# Fitting a minibinder to an anti-sigma factor antagonist

The surface this binder covers, on an anti-sigma factor antagonist from Catenuloplanes, is a largely hydrophobic patch formed by neighboring helices and the loops beside them. Charged side chains line its edges. The binder is an 81-residue miniprotein that lays two helices across it.

Target sequence: MEIASELSPEPVPGGPLVVVTIEGDIDYTNSDEMAGEIWNVLARHAPAAIRVDLAEATFIDSTGLGALIAAYRAAADAGCVFTVAAPSPAFRRVLSITGLSDLFGVEDPREPAAPQRTVER

Starting binder: SSKKKDDDDEEEEEEEEDRRVFRDITEAFAEIIRKAKEAGDSDGEKRAENKIRRFASNEKEFREVMRELRRERKRRRRRRR

Predicted structure:
């Protein structure tokens, strides 16, 4: 697994965005390293948002999912928006069956994304 | 052979991790519900309750998808051999 964090040149509403790029396989041998990098980003940059880019991630097991949930909770405690980008079709299915899709900002065809903070219907 | 036995041990450990992560996700949703209640966010509370219910009913599918992911990983690793 290779993991890299970069401050995005385009901030989001609320402030800086950090993009965490993950390459390769995530499993029990390295999921702690991934969670640790996200903790390090929160401590060093205090970003308004973190985006975990999975375009180059080839495998994520349940320990990787657990690490992402732990990262989400840490970010939420810090007032940081946490999202996941470009999950594989298989991982997108995992997010769908766990109900985590909209928590991570991933579209779920089985359960469409909620419109806004207020629901009028 | 010891290689086959090592593979069975790894699969058994991976299945145990799936069950542990399933419990951890349930706990995470419970925490989200508690925070939504504290913030007075009734829409957020209802969404999280629906997610817990959906998640809890999908354990079998969750474990099956995790097995499928591990099979695909094993196919890639065999190709490198």
């Amino acid at each position: 697994m290779e993991i890299a964090s970069e401050l995005s040149p385009e901030p989001v509403p609320g402030g800086p965005l950090v993009v965490v790029t993950i390459e390769g396989d995530i499993d029990y041998t390295n999921s702690d390293e991934m969670a640790g990098e996200i903790w390090n980003v929160l401590a060093r940059h205090a970003p308004a948002a973190i985006r975990v880019d999975l375009a180059e991630a080839t495998f994520i097991d349940s320990t990787g999912l657990g690490a992402l949930i732990a990262a989400y909770r840490a970010a939420a405690d810090a007032g940081c928006v946490f999202t996941v980008a470009a999950p594989s079709p298989a991982f997108r299915r995992v997010l769908s069956i766990t109900g985590l899709s909209d928590l991570f900002g991933v579209e779920d065809p089985r359960e469409p994304a909620a419109p806004q903070r207020t629901v009028e219907r | 052979s010891s290689k086959k036995k090592d593979d069975d041990d790894e699969e058994e450990e991976e299945e145990e991790e799936d069950r542990r992560v399933f419990r951890d996700i349930t706990e995470a949703f419970a925490e989200i519900i508690r925070k939504a209640k504290e913030a007075g966010d009734s829409d957020g509370e209802k969404r999280a309750e629906n997610k817990i219910r959906r998640f809890a009913s999908n354990e079998k599918e969750f474990r099956e998808v995790m097995r499928e992911l591990r099979r695909e990983r094993k196919r890639r690793r065999r190709r490198r051999r």

All structures and binding effects here are predictions rather than measurements, and they may be mistaken. Each mutant is built from the current lead, the best design so far, and is compared with it. Substitutions always refer to the binder.

## V21N

V21N is predicted to destabilize the complex. The valine, on the binder's first helix, rests against target S62. Asparagine keeps that contact and adds a hydrogen bond to the serine's backbone, but nearby, binder E17 loses touch with target T63 and binder M66 with target D61. A plausible reading is that the new bond does not repay the cost of taking an amide out of water. The starting design remains the lead.

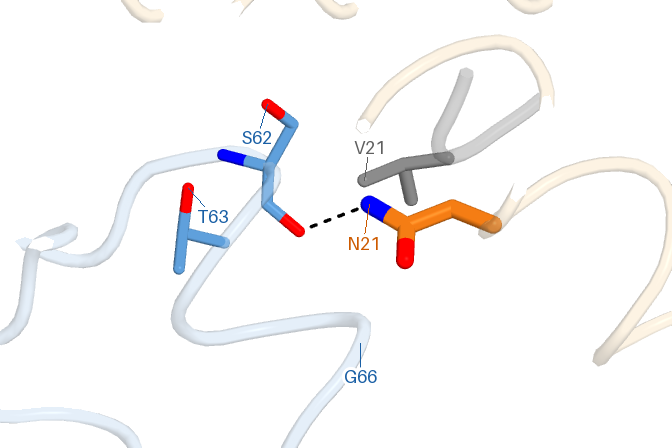
V21N beside target S62, T63 and G66, with the old side chain in gray, the new one in orange and target residues in blue. These views use one predicted model apiece and draw its polar contacts as dashes; a bond that most other predictions lack is treated as absent in the text.

## K35N

With K35N, the predicted effect is neutral. The lysine on the first helix forms a salt bridge with target D77, while the shorter, uncharged asparagine finds no lasting partner. Exposed salt bridges often contribute little because water competes for both charges, which may be the case here. The substitution is not kept.

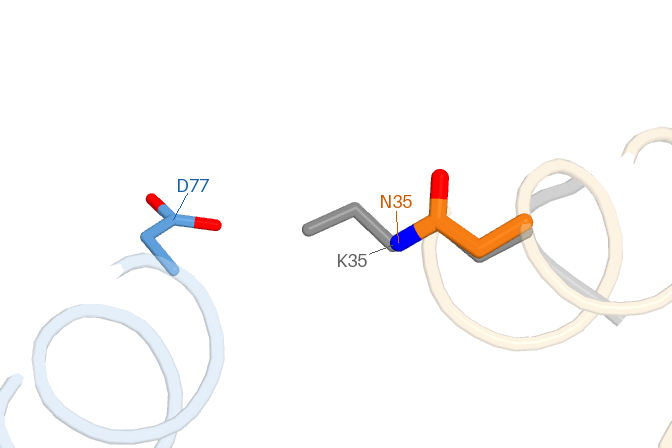
K35N and target D77.

## I32F

The I32F mutant is about as likely to bind as the lead, by the model. Isoleucine on the first helix touches target L103, whereas phenylalanine lies against target Y72 and R73 instead. The ring seems to trade one patch of contact for another of similar worth, and the lead is unchanged.

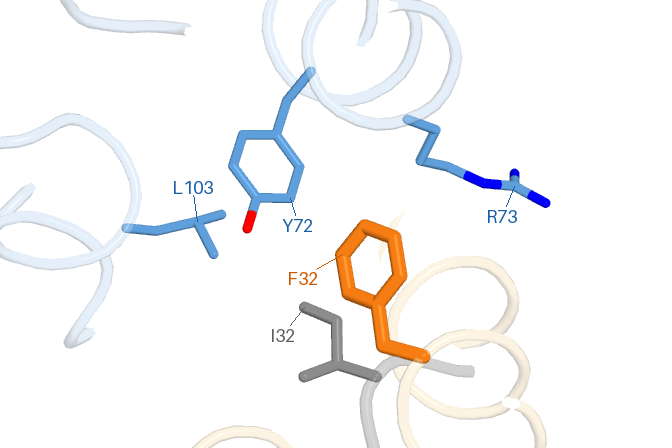
I32F with target Y72, R73 and L103.

## A28M + L69Y

Together, A28M + L69Y leave the predicted stability essentially unchanged. On the first helix, alanine only grazes target I69 and R73, while methionine reaches target Y72, R73 and L103. On the second, tyrosine turns the leucine's glancing contacts into closer ones with target F59, I60 and A90, and hydrogen bonds to the I60 backbone.

Binder M66 meanwhile loses target S62, and binder R76 loses its salt bridge to target D25. Gains and losses may cancel, but the pair cannot tell us what either substitution does alone. Neither is kept.

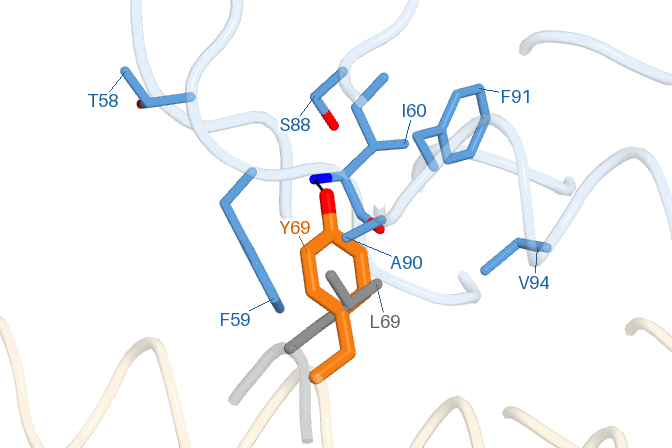
L69Y among target residues including F59, I60, A90 and V94.

## I25D + R54Y

I25D + R54Y is predicted to destabilize the complex severely. The model cannot place this mutant reliably, so only the old contacts are informative. Binder I25, on the first helix, sits among target L65, I69 and T98. Binder R54, on the second, hydrogen bonds to target S96 and pairs with target D108 and E111.

Burying aspartate in a hydrophobic site is usually costly, and tyrosine cannot replace arginine's salt bridges. Either change, or both, could be responsible, and both are dropped.

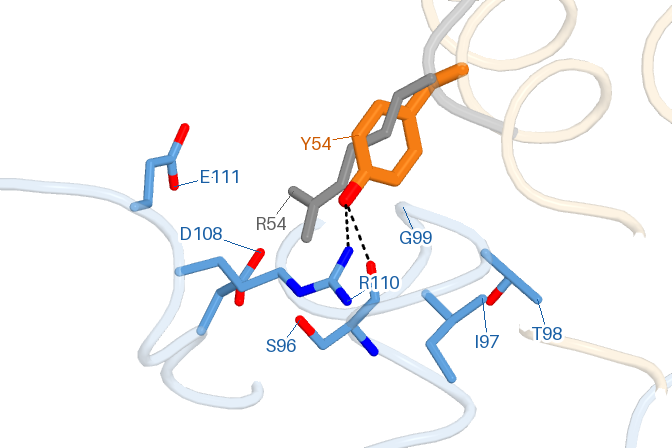
R54Y near target S96, D108, R110 and E111.

## A28F

The predicted effect of A28F is positive. Where alanine only skims the surface, phenylalanine settles among target I69, Y72, R73, L100 and L103. Binder I32 gives up its contact with target L103, and binder K51 gains a hydrogen bond to the backbone of target G99.

The ring appears to fill a hydrophobic hollow that alanine leaves empty. It also engages target I69 and L100, which methionine misses in the earlier double mutant. A28F becomes the current lead.

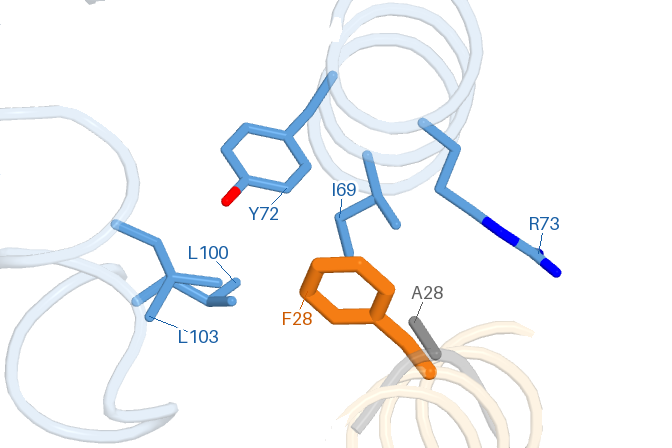
A28F with target I69, Y72, R73, L100 and L103.

## D18E

D18E makes the design less likely to bind, by the model. The aspartate on the first helix hydrogen bonds to target S62, but glutamate only brushes that residue. The charge is the same, so the likely problem is geometry: an extra methylene puts the carboxylate out of position. Aspartate stays.

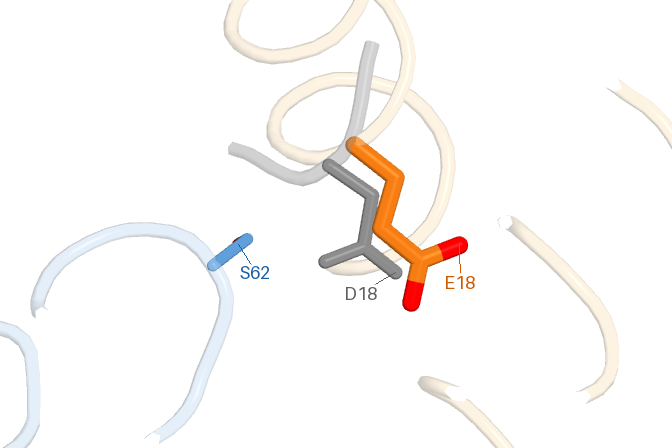
D18E next to target S62.

## F29N

For F29N, the predicted effect is negative. Phenylalanine on the first helix leans on target L100. Asparagine exchanges that contact for a hydrogen bond to the backbone of target T98, and the salt bridge from binder K35 to target D77 also disappears. The small amide probably cannot make up for the surface the ring covers. The mutant is set aside.

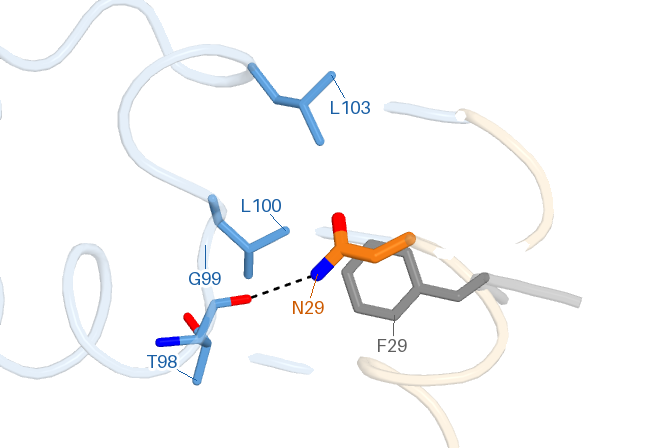
F29N with target T98, G99, L100 and L103.

## R77Q

R77Q is predicted to neither stabilize nor destabilize the complex. The arginine, near the end of the second helix, forms a salt bridge with target D25, and glutamine makes no persistent contact. Binder R73 moves against the same aspartate, so this arginine-rich stretch may have charge to spare. The lead retains R77.

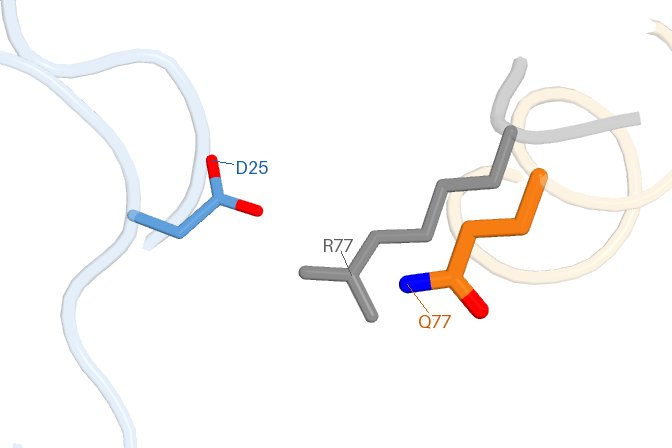
R77Q and target D25.

## E61P + R70Y

The double mutant E61P + R70Y is less likely to bind, by the model. Both positions are on the second helix. Proline touches target I97 just as glutamate does, and tyrosine lies against target F59 and D61, where arginine only grazes F59.

These contacts do not explain the decline. Proline lacks the backbone NH that a helix relies on, making it a reasonable suspect, but its effect is not isolated. Neither substitution goes forward.

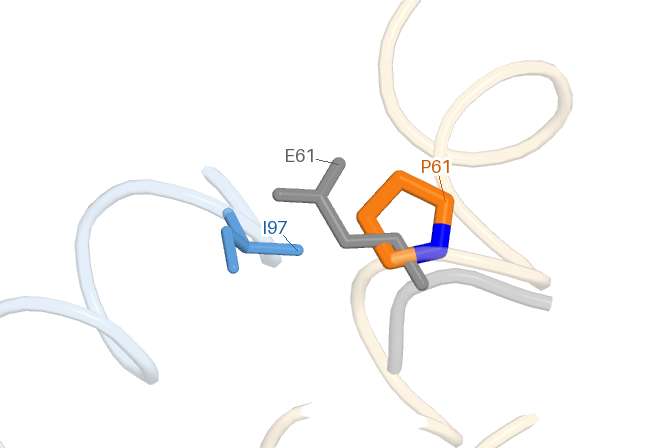
E61P beside target I97.

## F29Y

F29Y is predicted to stabilize the complex. In place of phenylalanine's contact with target L100, tyrosine hydrogen bonds to the backbone of target T98 and G99. A salt bridge also appears between binder R47 and target D102.

Asparagine at this position also bonds to T98 and fares worse, so a hydrogen bond alone is apparently not enough. Tyrosine may succeed because it keeps the ring's bulk and carries a hydroxyl that can reach G99 too. The current lead now has A28F + F29Y.

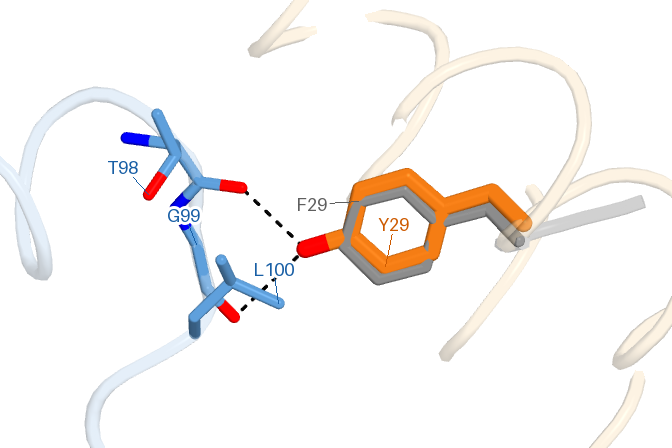
F29Y with target T98, G99 and L100.

## V21N on the A28F + F29Y background

On this background, the predicted effect of V21N is again negative. Asparagine touches target S62 as valine does and adds a hydrogen bond to it, while binder N58 loses contact with target I97 and the binder R47 salt bridge goes. The losses elsewhere differ from those of the first V21N mutant, which suggests that the polar side chain itself is the problem. Valine stays.

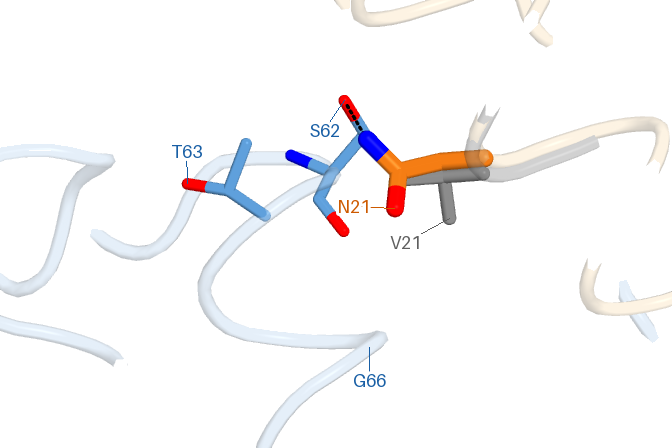
V21N beside target S62, T63 and G66.

## L69I

By the model, L69I leaves the likelihood of binding about where it is. Isoleucine sits more snugly against target F59 and A90 than leucine does, but binder M66 loses target V94, and the binder R47 salt bridge is absent. This looks like an even exchange between similar hydrophobic side chains, and the lead keeps leucine.

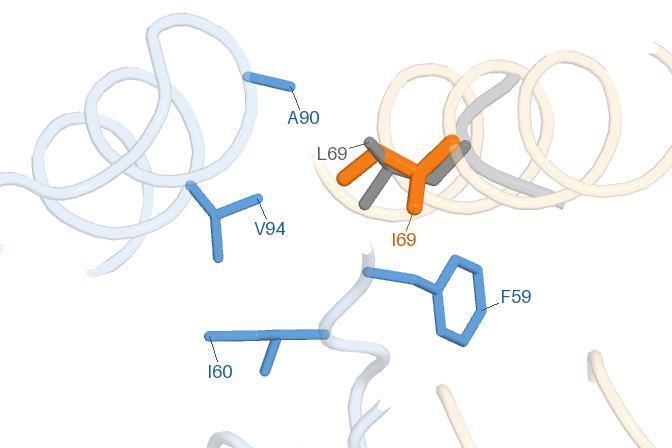
L69I with target F59, I60, A90 and V94.

## K51P

K51P is predicted to destabilize the complex strongly. The lysine on the second helix hydrogen bonds to the backbone of target G99 and forms a salt bridge with target D102. Proline merely touches G99, and binder R47 lets go of D102 as well.

New polar contacts from binder Y29 and R54 do not rescue the mutant. The damage could come from losing the lysine's interactions, from proline straining the helix, or from both. Lysine is retained.

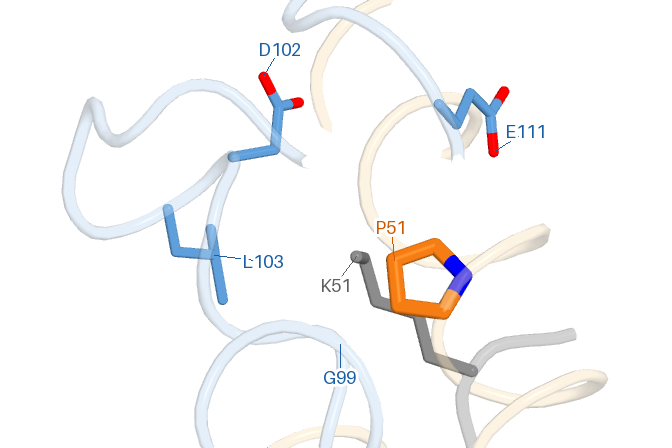
K51P near target G99, D102, L103 and E111.

## K3T

K3T has no appreciable predicted effect. At the very start of the first helix, neither lysine nor threonine holds on to the target. The salt bridge between binder R47 and target D102 vanishes even with this remote change, hinting that it is fragile and worth little. The lead is unchanged.

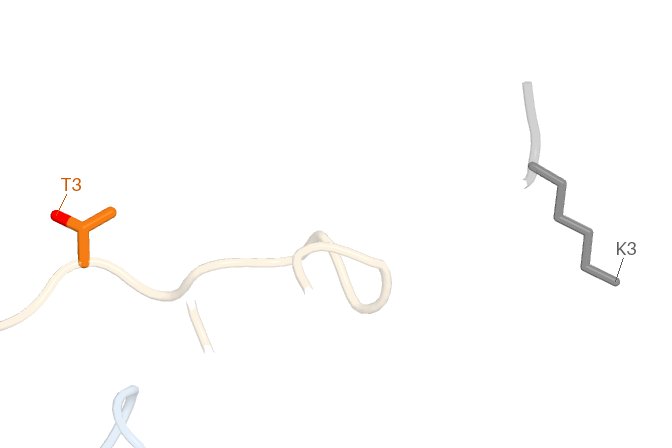
K3T with the old binder overlaid on the new pose, and no target residue close enough to be drawn.

## E13R + N58R

With E13R + N58R, the binder is more likely to bind, by the model. On the first helix, E13 has no regular partner, whereas arginine reaches target Y28. On the second, R58 keeps the asparagine's contact with target I97 but loses its hydrogen bond to that residue's backbone, and comes near the like charge of target R110. Binder V65 gains a contact with target V94.

Arginine often sits well against aromatic rings, so the Y28 contact is one possible source of the gain, but neither substitution is tested alone. Both join the current lead.

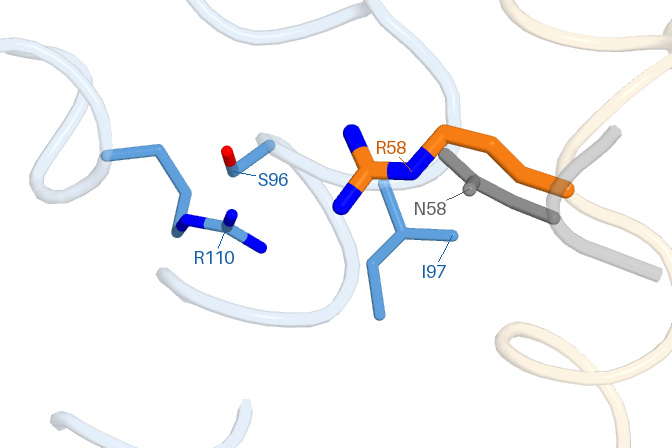
N58R with target S96, I97 and R110.

## F28H

F28H is predicted to destabilize the complex. Phenylalanine touches target I69, Y72, R73, L100 and L103, and histidine holds on to only L103. Binder V65 also loses target V94. Histidine's smaller, more polar ring seems a poor match for this hydrophobic hollow, so phenylalanine stays.

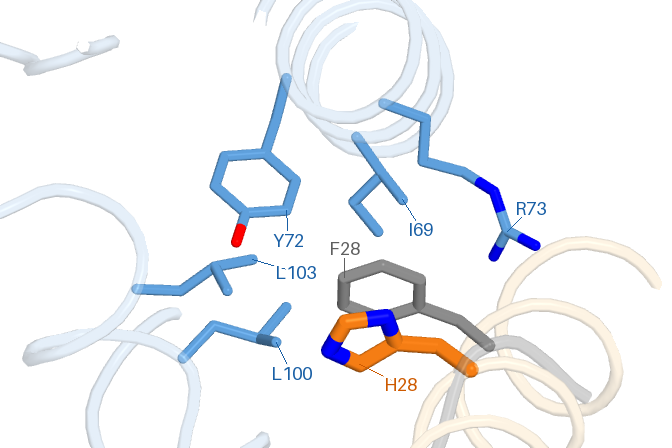
F28H with target I69, Y72, R73, L100 and L103.

## The final design

The best design overall carries E13R + A28F + F29Y + N58R. By the model, it is far more likely to bind than the starting design, and its interface is predicted with confidence.

Final binder: SSKKKDDDDEEEREEEEDRRVFRDITEFYAEIIRKAKEAGDSDGEKRAENKIRRFASREKEFREVMRELRRERKRRRRRRR

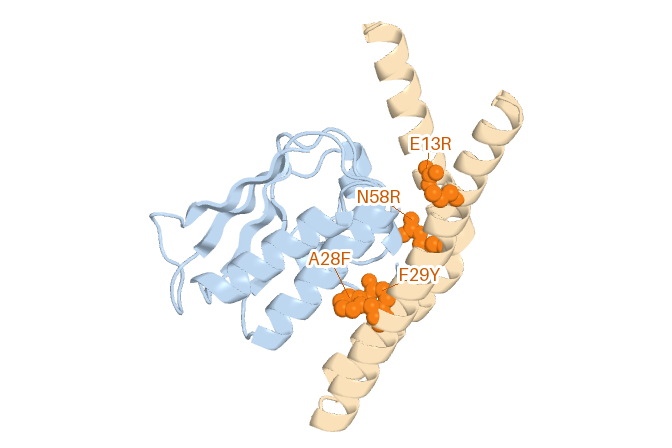
The whole final complex, with the target in pale blue, the binder in pale orange and the side chains that differ from the start as orange spheres.

## What this target wants from a binder

The predictions favor a hydrophobic center with well-placed polar groups around it. Binder position 28 does best with phenylalanine, set among target I69, Y72, R73, L100 and L103. Position 29 does best with tyrosine, whose hydroxyl reaches the backbone of target T98 and G99. Binder I25, F55, F62, V65 and M66 supply further nonpolar contact around target V94, I97 and T98, though none is varied on its own.

Beside target S62, the model prefers valine to asparagine at binder position 21 and aspartate to glutamate at 18. Lysine at 51 suits target G99 and D102, and arginines at 13 and 58 are favored as a pair. Binder positions 3, 32, 35, 69 and 77 tolerate the changes tried.

The predictions argue against smaller polar side chains at binder positions 28 and 29, against proline within the second helix, and against changing I25 and R54 together to aspartate and tyrosine. On this surface, they favor adding a hydrogen bond when the side chain also keeps its hydrophobic bulk.